The target was a zinc-binding dehydrogenase from Gammaproteobacteria, possibly a single domain of the enzyme.

Target sequence: AHAVRRAEIKAEQNVLVIGAGPSGLATAAIARAKGAHVVVADIDCQRRQHVVDHLAINVFDPTQEGFIAALSEVFGGELACVVLDATG

Starting nanobody, numbered sequentially rather than by an antibody scheme: QVQLVESGGGLVQAGGSLRLSCAASGSSIKYYNAGWYRQAPGKQRELVAAINSEGLTKYADSVKGRFTLSRDNAKNTVYLQMNSLKPEDTAVYYCNVGNYGRYWGQGTQVTVSS

The predicted pose of the binder on its target:
């Protein structure tokens, strides 16, 4: 919440949250609730499964082939986005 | 830019099976989340099953063990295999694909008689 409020996230913004730990999921959920287009990136498959289970938000392994293409497709062809680092 | 066409709905007796298909056109959906929602008369639309681009899945508790969601990226198509159908599964089923549910199909009716 704090990071989302500080960044002034608004509806229809493209937001990339790095890290799917508790802080990252809270950040992603709040950004989604504000109407942002949210992607979560995490290299840990169990953490990505957790996002799938609880948030229904696009989540990707940032090291896999096609990550940039996937991000672009989620963001409607635009790569400019707000990046919220939730890895600490 | 993505259009979705559902098929495979119909009338089936309890205990039976149906396979729903959601064929996408316009653009590839291989990097999108995809899934199925359903809405019974007088009820809110609810998530049935979702699958992400790497194949990770989530199911509503009411359908776990009976429904299987899969995707075939070469055919740009998402499938919902529905087994052991119950009258409570009666609803209009909607395919949903993309960024926060951006693309929706027209819906296909599934009716399960007792």
């Amino acid at each position: 919440a704090h990071a989302v409020r500080r960044a002034e996230i608004k509806a229809e913004q493209n937001v990339l949250v790095i890290g799917a730990g508790p802080s990252g999921l809270a950040t992603a959920a709040i950004a989604r609730a504000k109407g942002a287009h949210v992607v979560v990136a995490d290299i840990d498959c169990q953490r990505r499964q957790h996002v799938v289970d609880h948030l229904a938000i696009n989540v990707f392994d940032p090291t896999q082939e096609g990550f940039i293409a996937a991000l672009s497709e989620v963001f409607g062809g635009e790569l400019a986005c707000v990046v919220l680092d939730a890895t600490g | 830019q993505v259009q979705l066409v559902e098929s495979g709905g119909g009338l089936v007796q309890a205990g039976g099976s149906l396979r729903l298909s959601c064929a996408a056109s316009g653009s590839s959906i291989k990097y999108y989340n995809a899934g199925w929602y359903r809405q019974a008369p007088g009820k809110q639309r609810e998530l049935v099953a979702a699958i992400n681009s790497e194949g990770l899945t989530k199911y509503a508790d009411s359908v776990k063990g009976r429904f299987t969601l899969s995707r075939d990226n070469a055919k740009n198509t998402v499938y919902l295999q529905m087994n052991s159908l119950k009258p409570e599964d009666t609803a209009v089923y909607y395919c949903n694909v993309g960024n926060y549910g951006r693309y929706w199909g027209q819906g296909t009716q599934v009716t399960v008689s007792s």

All structures and binding outcomes described here came from computation, and none was measured.

## Trial 1

The substitution L56->S replaced a leucine in the binder's CDR2. The starting design, which served as the current lead, had no reliable placement on the target, so no contacts could be assigned to that leucine. The variant scored below the lead. It was also poorly placed, leaving no structural explanation for the difference.

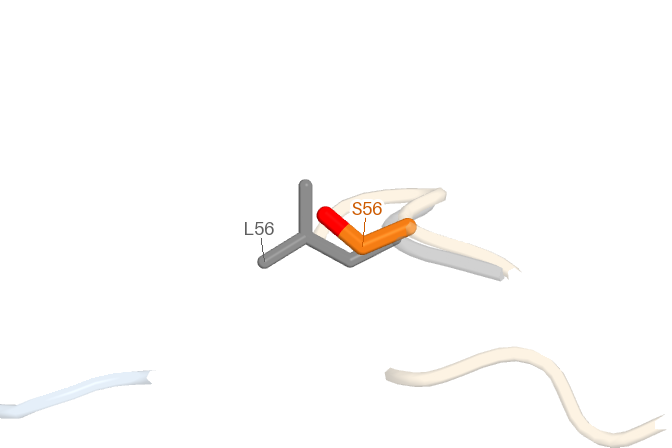
L56->S, with the old binder laid onto the new pose and no target residue near enough to draw; close-ups show old side chains in gray, new ones in orange and target residues in blue. The close-ups each come from a single predicted structure, whose polar contacts are dashed; the text follows the consensus of the predictions, so the two can differ.

## Trial 2

N33->Q + L56->V lengthened an amide side chain in CDR1 and shortened the CDR2 leucine, neither of which had a known partner. The result was a predicted loss. The binding mode remained uncertain, and the effects of the two substitutions could not be separated.

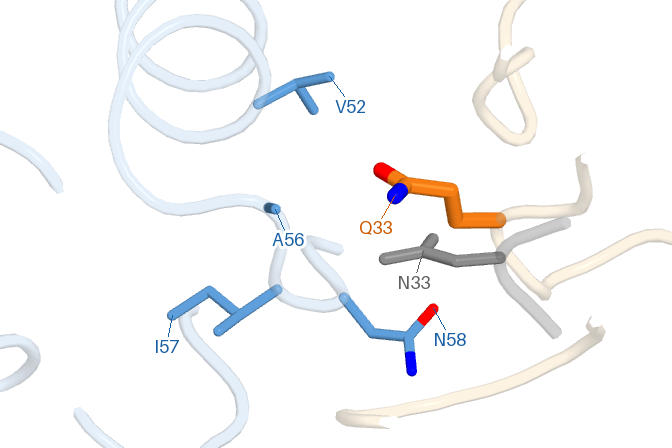
N33->Q beside target residues V52, A56, I57 and N58.

## Trial 3

N52->T + L56->S put small hydroxyl side chains at two CDR2 positions with no established contacts. This pair scored below the starting design, again without a dependable pose. Every variant so far had given up L56, which hinted that the leucine was useful.

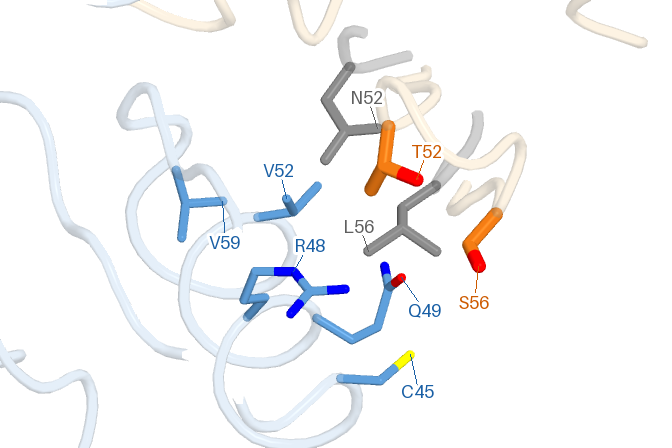
N52->T + L56->S with target residues C45, R48, Q49, V52 and V59.

## Trial 4

N52->R + Y100->E introduced a positive charge in CDR2 and a negative one in CDR3, replacing residues whose partners were unknown. A predicted loss followed. Since the variant could not be placed with any certainty, neither charge could be tied to a favorable or unfavorable contact.

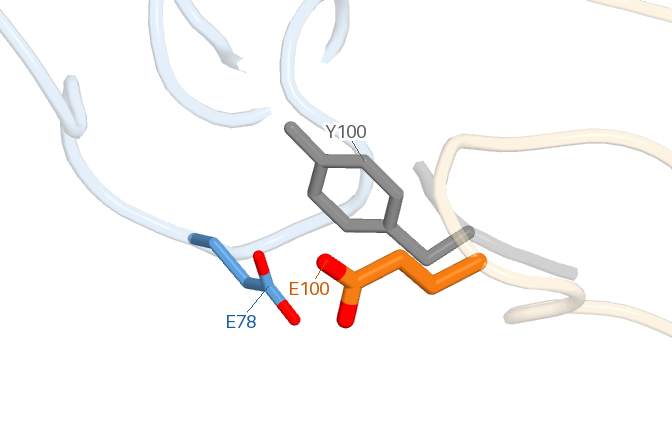
Y100->E near target E78, with the old binder laid onto the new pose.

## Trial 5

G98->L added a branched hydrophobic side chain to CDR3, at a glycine with no assigned contacts. It scored below the current lead and did not settle the binding mode. Leucine may have restricted or crowded the loop, but there were no trustworthy contacts to confirm this.

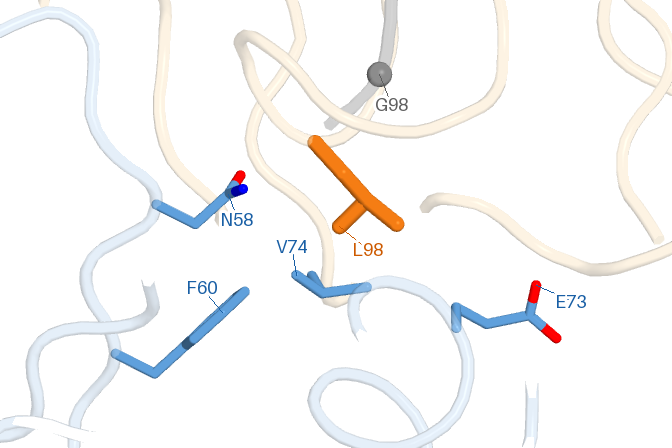
G98->L among target residues N58, F60, E73 and V74.

## Trial 6

Y100->S removed an aromatic ring from CDR3, where the tyrosine had no defined partner. The substitution gave a predicted gain and became the current lead. The binder now had a credible pose, with S100 hydrogen bonding through its backbone to target E73. Because that bond did not involve the serine side chain, the benefit may have come from removing bulk and letting the loop approach the target.

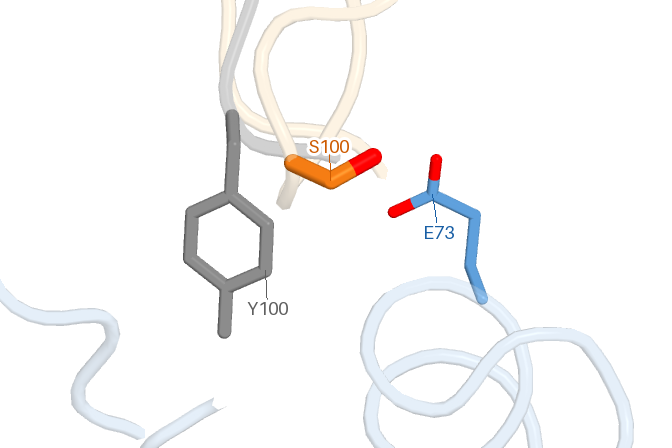
Y100->S near target E73, with the old binder laid onto the new pose.

## Trial 7

K58->E + G98->M reversed a charge in CDR2 and enlarged the CDR3 glycine. Binder K58 had rested against target V52 and D53 and hydrogen bonded to the D53 backbone, while G98 had only grazed target E73. The variant scored far below the current lead, and its placement became uncertain. Glutamate could have been repelled by D53, and methionine could have crowded the loop, as was suspected for leucine. Either or both might have been responsible.

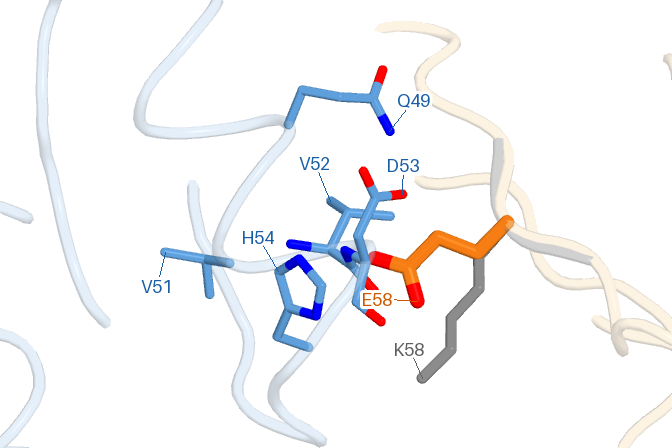
K58->E with target residues Q49, V52, D53 and H54, the variant laid onto the earlier design's pose.

## Trial 8

L56->F + N99->P changed two interface residues. Binder L56 had lain against R48, Q49 and V52 on a target helix. In CDR3, N99 had made backbone hydrogen bonds to target N58 and E73, bonded to E73 through its side chain, and touched F60 and V74. The predicted loss was large, and no reliable pose survived. Proline lacks a backbone NH and constrains the chain, so it plausibly disrupted this network, though phenylalanine may also have fitted the helix poorly.

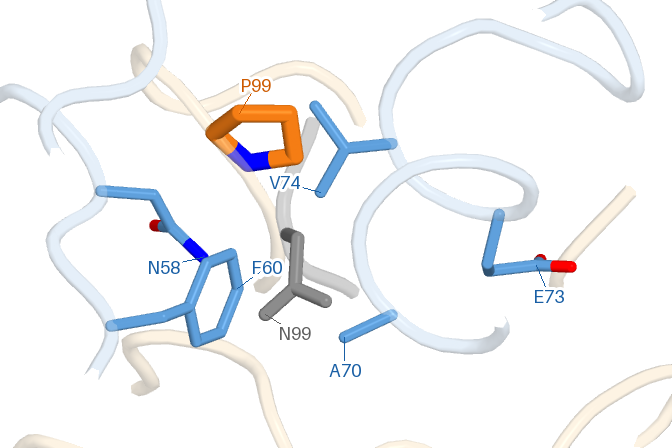
N99->P among target residues N58, F60, A70, E73 and V74.

## Trial 9

Y32->W + N52->S enlarged a CDR1 aromatic that had leaned on target E73 and trimmed a CDR2 residue that had brushed target V52 and V59. The pair scored above the current lead and replaced it.

The pose shifted, bringing W32 against target V74 while S52 stayed in faint contact with V52. Binder Y31 moved from target G66 to A70 and E73, and binder N33 gained a hydrogen bond to the target I57 backbone. Contacts of binder K58 with V52 and of N99 with F60 disappeared. Tryptophan probably suited the nonpolar valine, but the gain could not be assigned to one substitution.

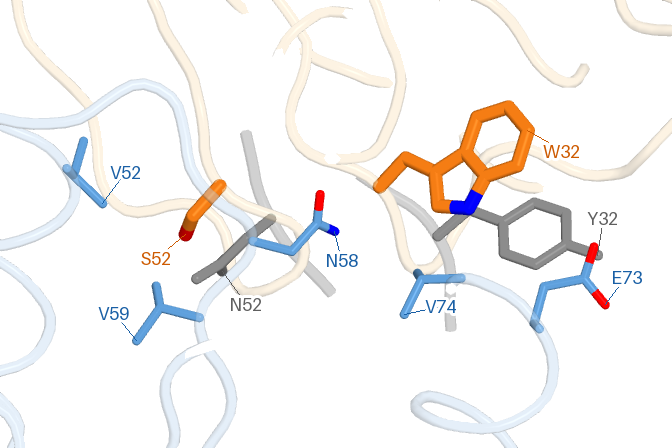
Y32->W + N52->S with target residues V52, N58, V59, E73 and V74.

## Trial 10

W32->L + S100->D replaced the tryptophan covering target V74 and a serine that now lay loosely near target R32, A36, V38 and A56. Together they produced a predicted loss. D100 formed a salt bridge with target R32 and binder K58 regained V52, but L32 touched E73 instead of V74, and binder N33 lost its bond to I57. The new ion pair may have been too little to offset the missing ring, or may have carried a desolvation cost of its own.

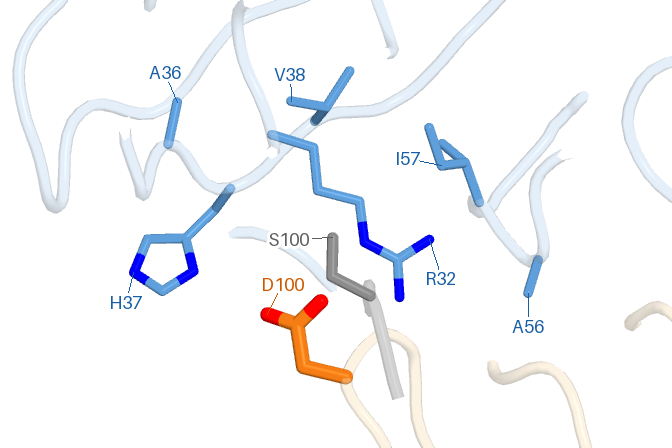
S100->D with target residues R32, A36, H37, V38, A56 and I57.

## Trial 11

W32->T + T57->S shrank the residue on target V74 and removed a methyl group from a CDR2 threonine whose backbone bonded to target Q49. The design scored below the current lead. S57 kept the backbone bond and binder R102 gained contact with target H37, whereas T32 left V74 and hardly reached E73. Reduced packing at position 32 was the likelier cause, although it was not isolated here.

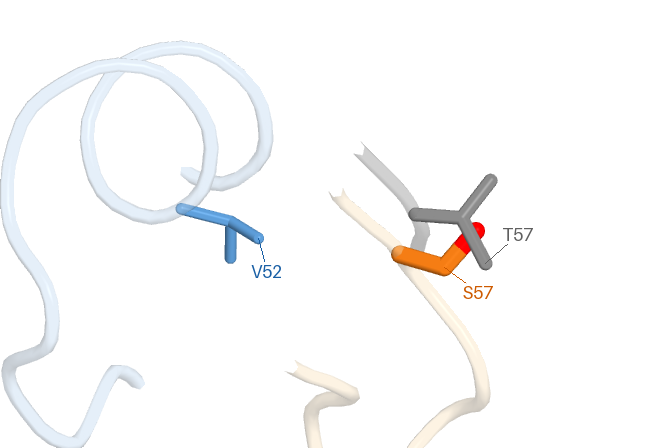
T57->S beside target V52.

## Trial 12

Y31->D placed an acid in CDR1, where the tyrosine had contacted target A70 and E73 and made a backbone hydrogen bond to target N58. The variant scored about level with the current lead, which was retained. D31 preserved the backbone bond and touched F60 and A70, while binder N33 lost its bond to I57. Neither the tyrosine ring nor that N33 bond appeared essential.

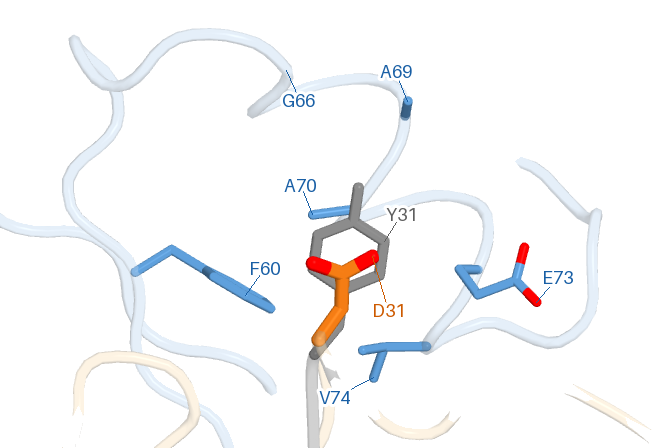
Y31->D with target residues F60, A69, A70, E73 and V74.

## Trial 13

N33->L + G101->N altered CDR1 and CDR3. Binder N33 had bonded to the target I57 backbone and touched N58, and G101 had made no lasting contact. This variant scored far above the current lead and took its place.

L33 nestled against target V52, A56, I57 and N58, with a backbone hydrogen bond to N58. N101 lightly approached target R32, G35, A36 and H37, and binder K58 returned to V52. Leucine is close to asparagine in size but better suited to this largely nonpolar patch, which probably helped, though N101 may have shared in the gain.

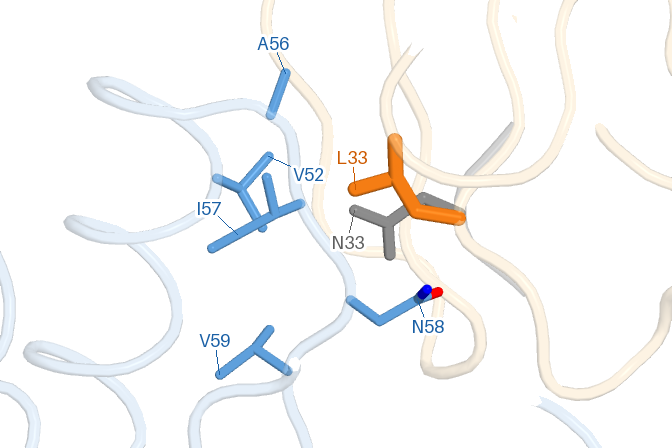
N33->L with target residues V52, A56, I57, N58 and V59.

## Trial 14

N99->G + R102->N shortened two CDR3 residues. N99 had by now been bonding to the backbones of target V38 and N58 and touching I57. R102 had lain against target H37 and hydrogen bonded to it and to the V74 backbone. A predicted gain made this the current lead.

G99 only skimmed target A56 and I57, and N102 kept a bond to H37. The unchanged N101, however, now bonded to the backbone of target R32, rested on G35 and made a backbone bond to H37. A more flexible, less crowded loop may have allowed N101 to settle, outweighing the contacts given up.

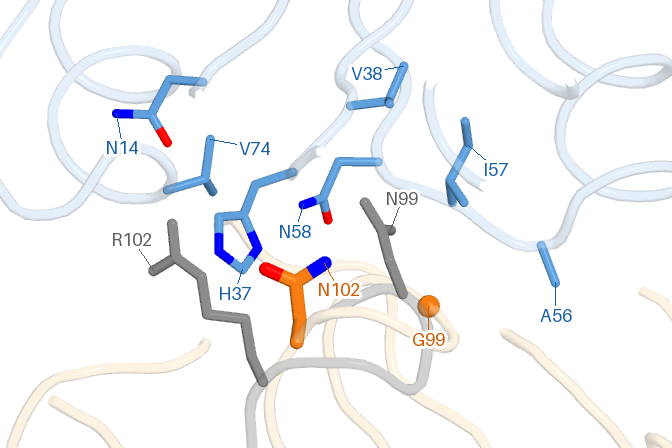
N99->G + R102->N with target residues H37, V38, A56, I57, N58 and V74.

## Trial 15

L33->H + A50->V replaced the leucine on target V52, A56 and I57 and enlarged a CDR2 alanine that had just reached target A56. The outcome was a large predicted loss. H33 touched A56, I57 and N58 and kept the backbone bond to N58, but left V52, which binder V50 met only weakly. N101 also lost its backbone bond to target H37. A polar ring in the nonpolar patch, crowding by valine, or both could have accounted for the drop.

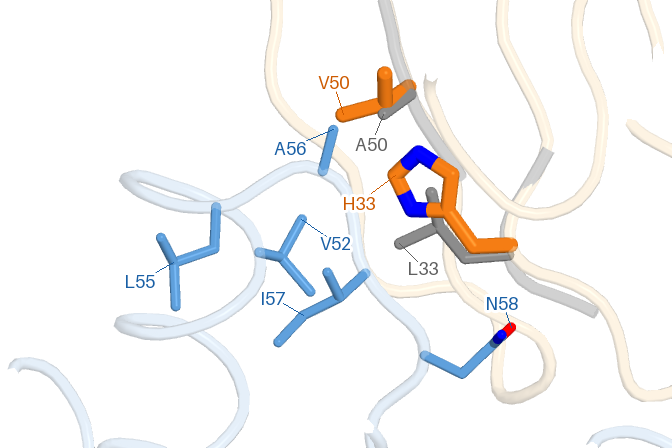
L33->H + A50->V with target residues V52, L55, A56, I57 and N58.

## Trial 16

W32->L, this time alone, replaced the tryptophan lying on target V74. It scored below the current lead. Leucine still reached V74, but binder N101 lost its backbone bond to target H37. With the substitution isolated, hydrophobic contact alone appeared insufficient: the broad ring probably covered the site better and may have steadied the neighboring CDR3.

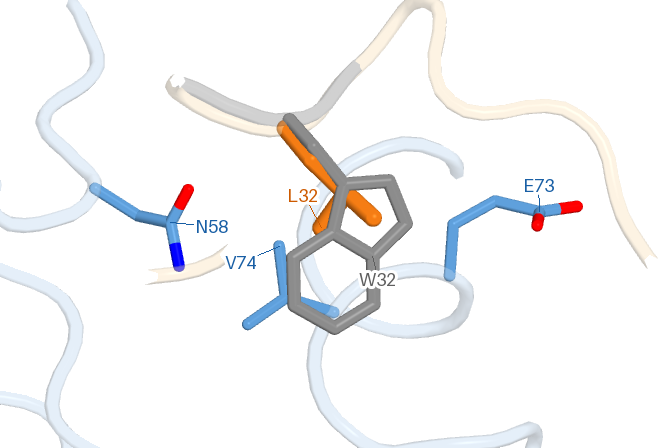
W32->L with target residues N58, E73 and V74.

## Trial 17

L33->F put an aromatic ring in place of the leucine against target V52, A56 and I57. There was no appreciable predicted change, and the lead kept L33. F33 contacted A56, I57 and N58 and retained the backbone bond to N58. Both it and binder L56 lost V52, while binder S27 gained a hydrogen bond to target E73. The patch thus seemed to accept a ring, suggesting that histidine's polarity or the accompanying valine, rather than ring size, had mattered in trial 15.

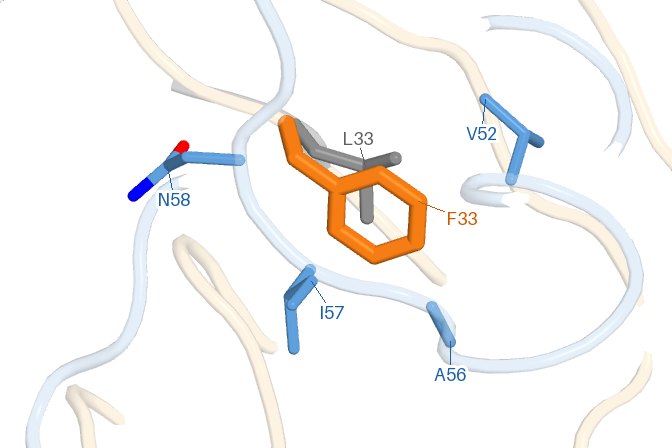
L33->F with target residues V52, A56, I57 and N58.

## Trial 18

S28->V + W32->Y changed a CDR1 serine at the fringe of target E73 and the tryptophan on V74. The pair scored on a par with the current lead and was not carried forward. Y32 lay against E73 and V74 and bonded to the E73 backbone. The backbone of V28 also bonded to E73, as did binder S27. Tyrosine apparently could stand in for tryptophan here, although the added bonds may have masked a cost.

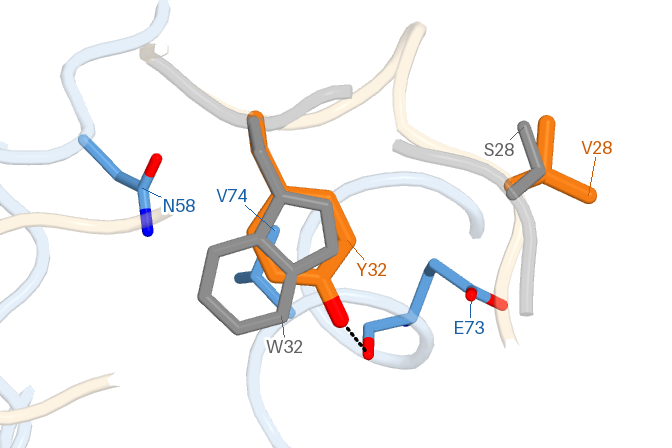
S28->V + W32->Y with target residues N58, E73 and V74.

## The final design and the target's preferences

The best design came from trial 14 and carried Y32->W + L33 in place of N33, together with N52->S + N99->G + Y100->S + G101->N + R102->N. It scored far above the starting nanobody, with a confidently predicted interface.

Final sequence: QVQLVESGGGLVQAGGSLRLSCAASGSSIKYWLAGWYRQAPGKQRELVAAISSEGLTKYADSVKGRFTLSRDNAKNTVYLQMNSLKPEDTAVYYCNVGGSNNYWGQGTQVTVSS

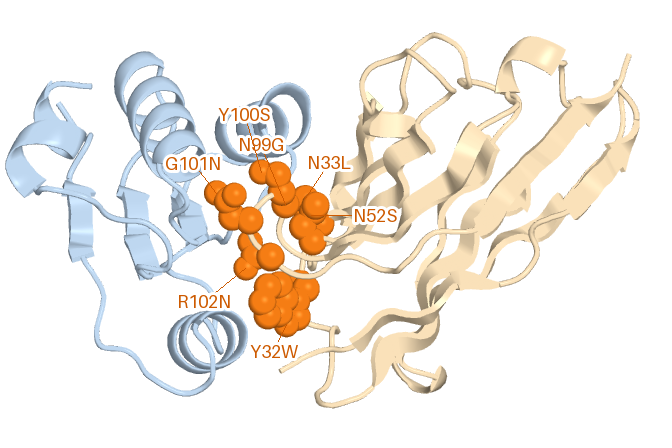
The final complex, with the target pale blue, the binder pale orange and side chains that differ from the start shown as orange spheres.

In CDR1, the predictions favored an aromatic at binder position 32 over target V74, and leucine or phenylalanine at position 33 against target A56 and I57, with a backbone bond to N58. Y31 covered target F60, A70 and E73, but its ring was dispensable when tested.

In CDR2, the favored design retained L56 against target R48, Q49 and V52, the T57 backbone bond to Q49, and K58 against V52 and D53. Binder E54 formed a salt bridge with target R48, although its contribution was never tested.

In CDR3, the predictions favored small residues at positions 98 to 100, followed by short polar side chains. N101 bonded to the backbones of target R32 and A36 and rested on G35, and both N101 and N102 bonded to H37.

The predictions argued against leucine or threonine at binder position 32, bulk at 98, and the replacements tried for L56. Histidine at 33, valine at 50, glutamate at 58 and proline at 99 were also suspect, though each was tested only alongside another substitution. Overall, they favored nonpolar cover for the target's hydrophobic patches and a compact CDR3 able to reach its backbone, rather than simply adding polar contacts.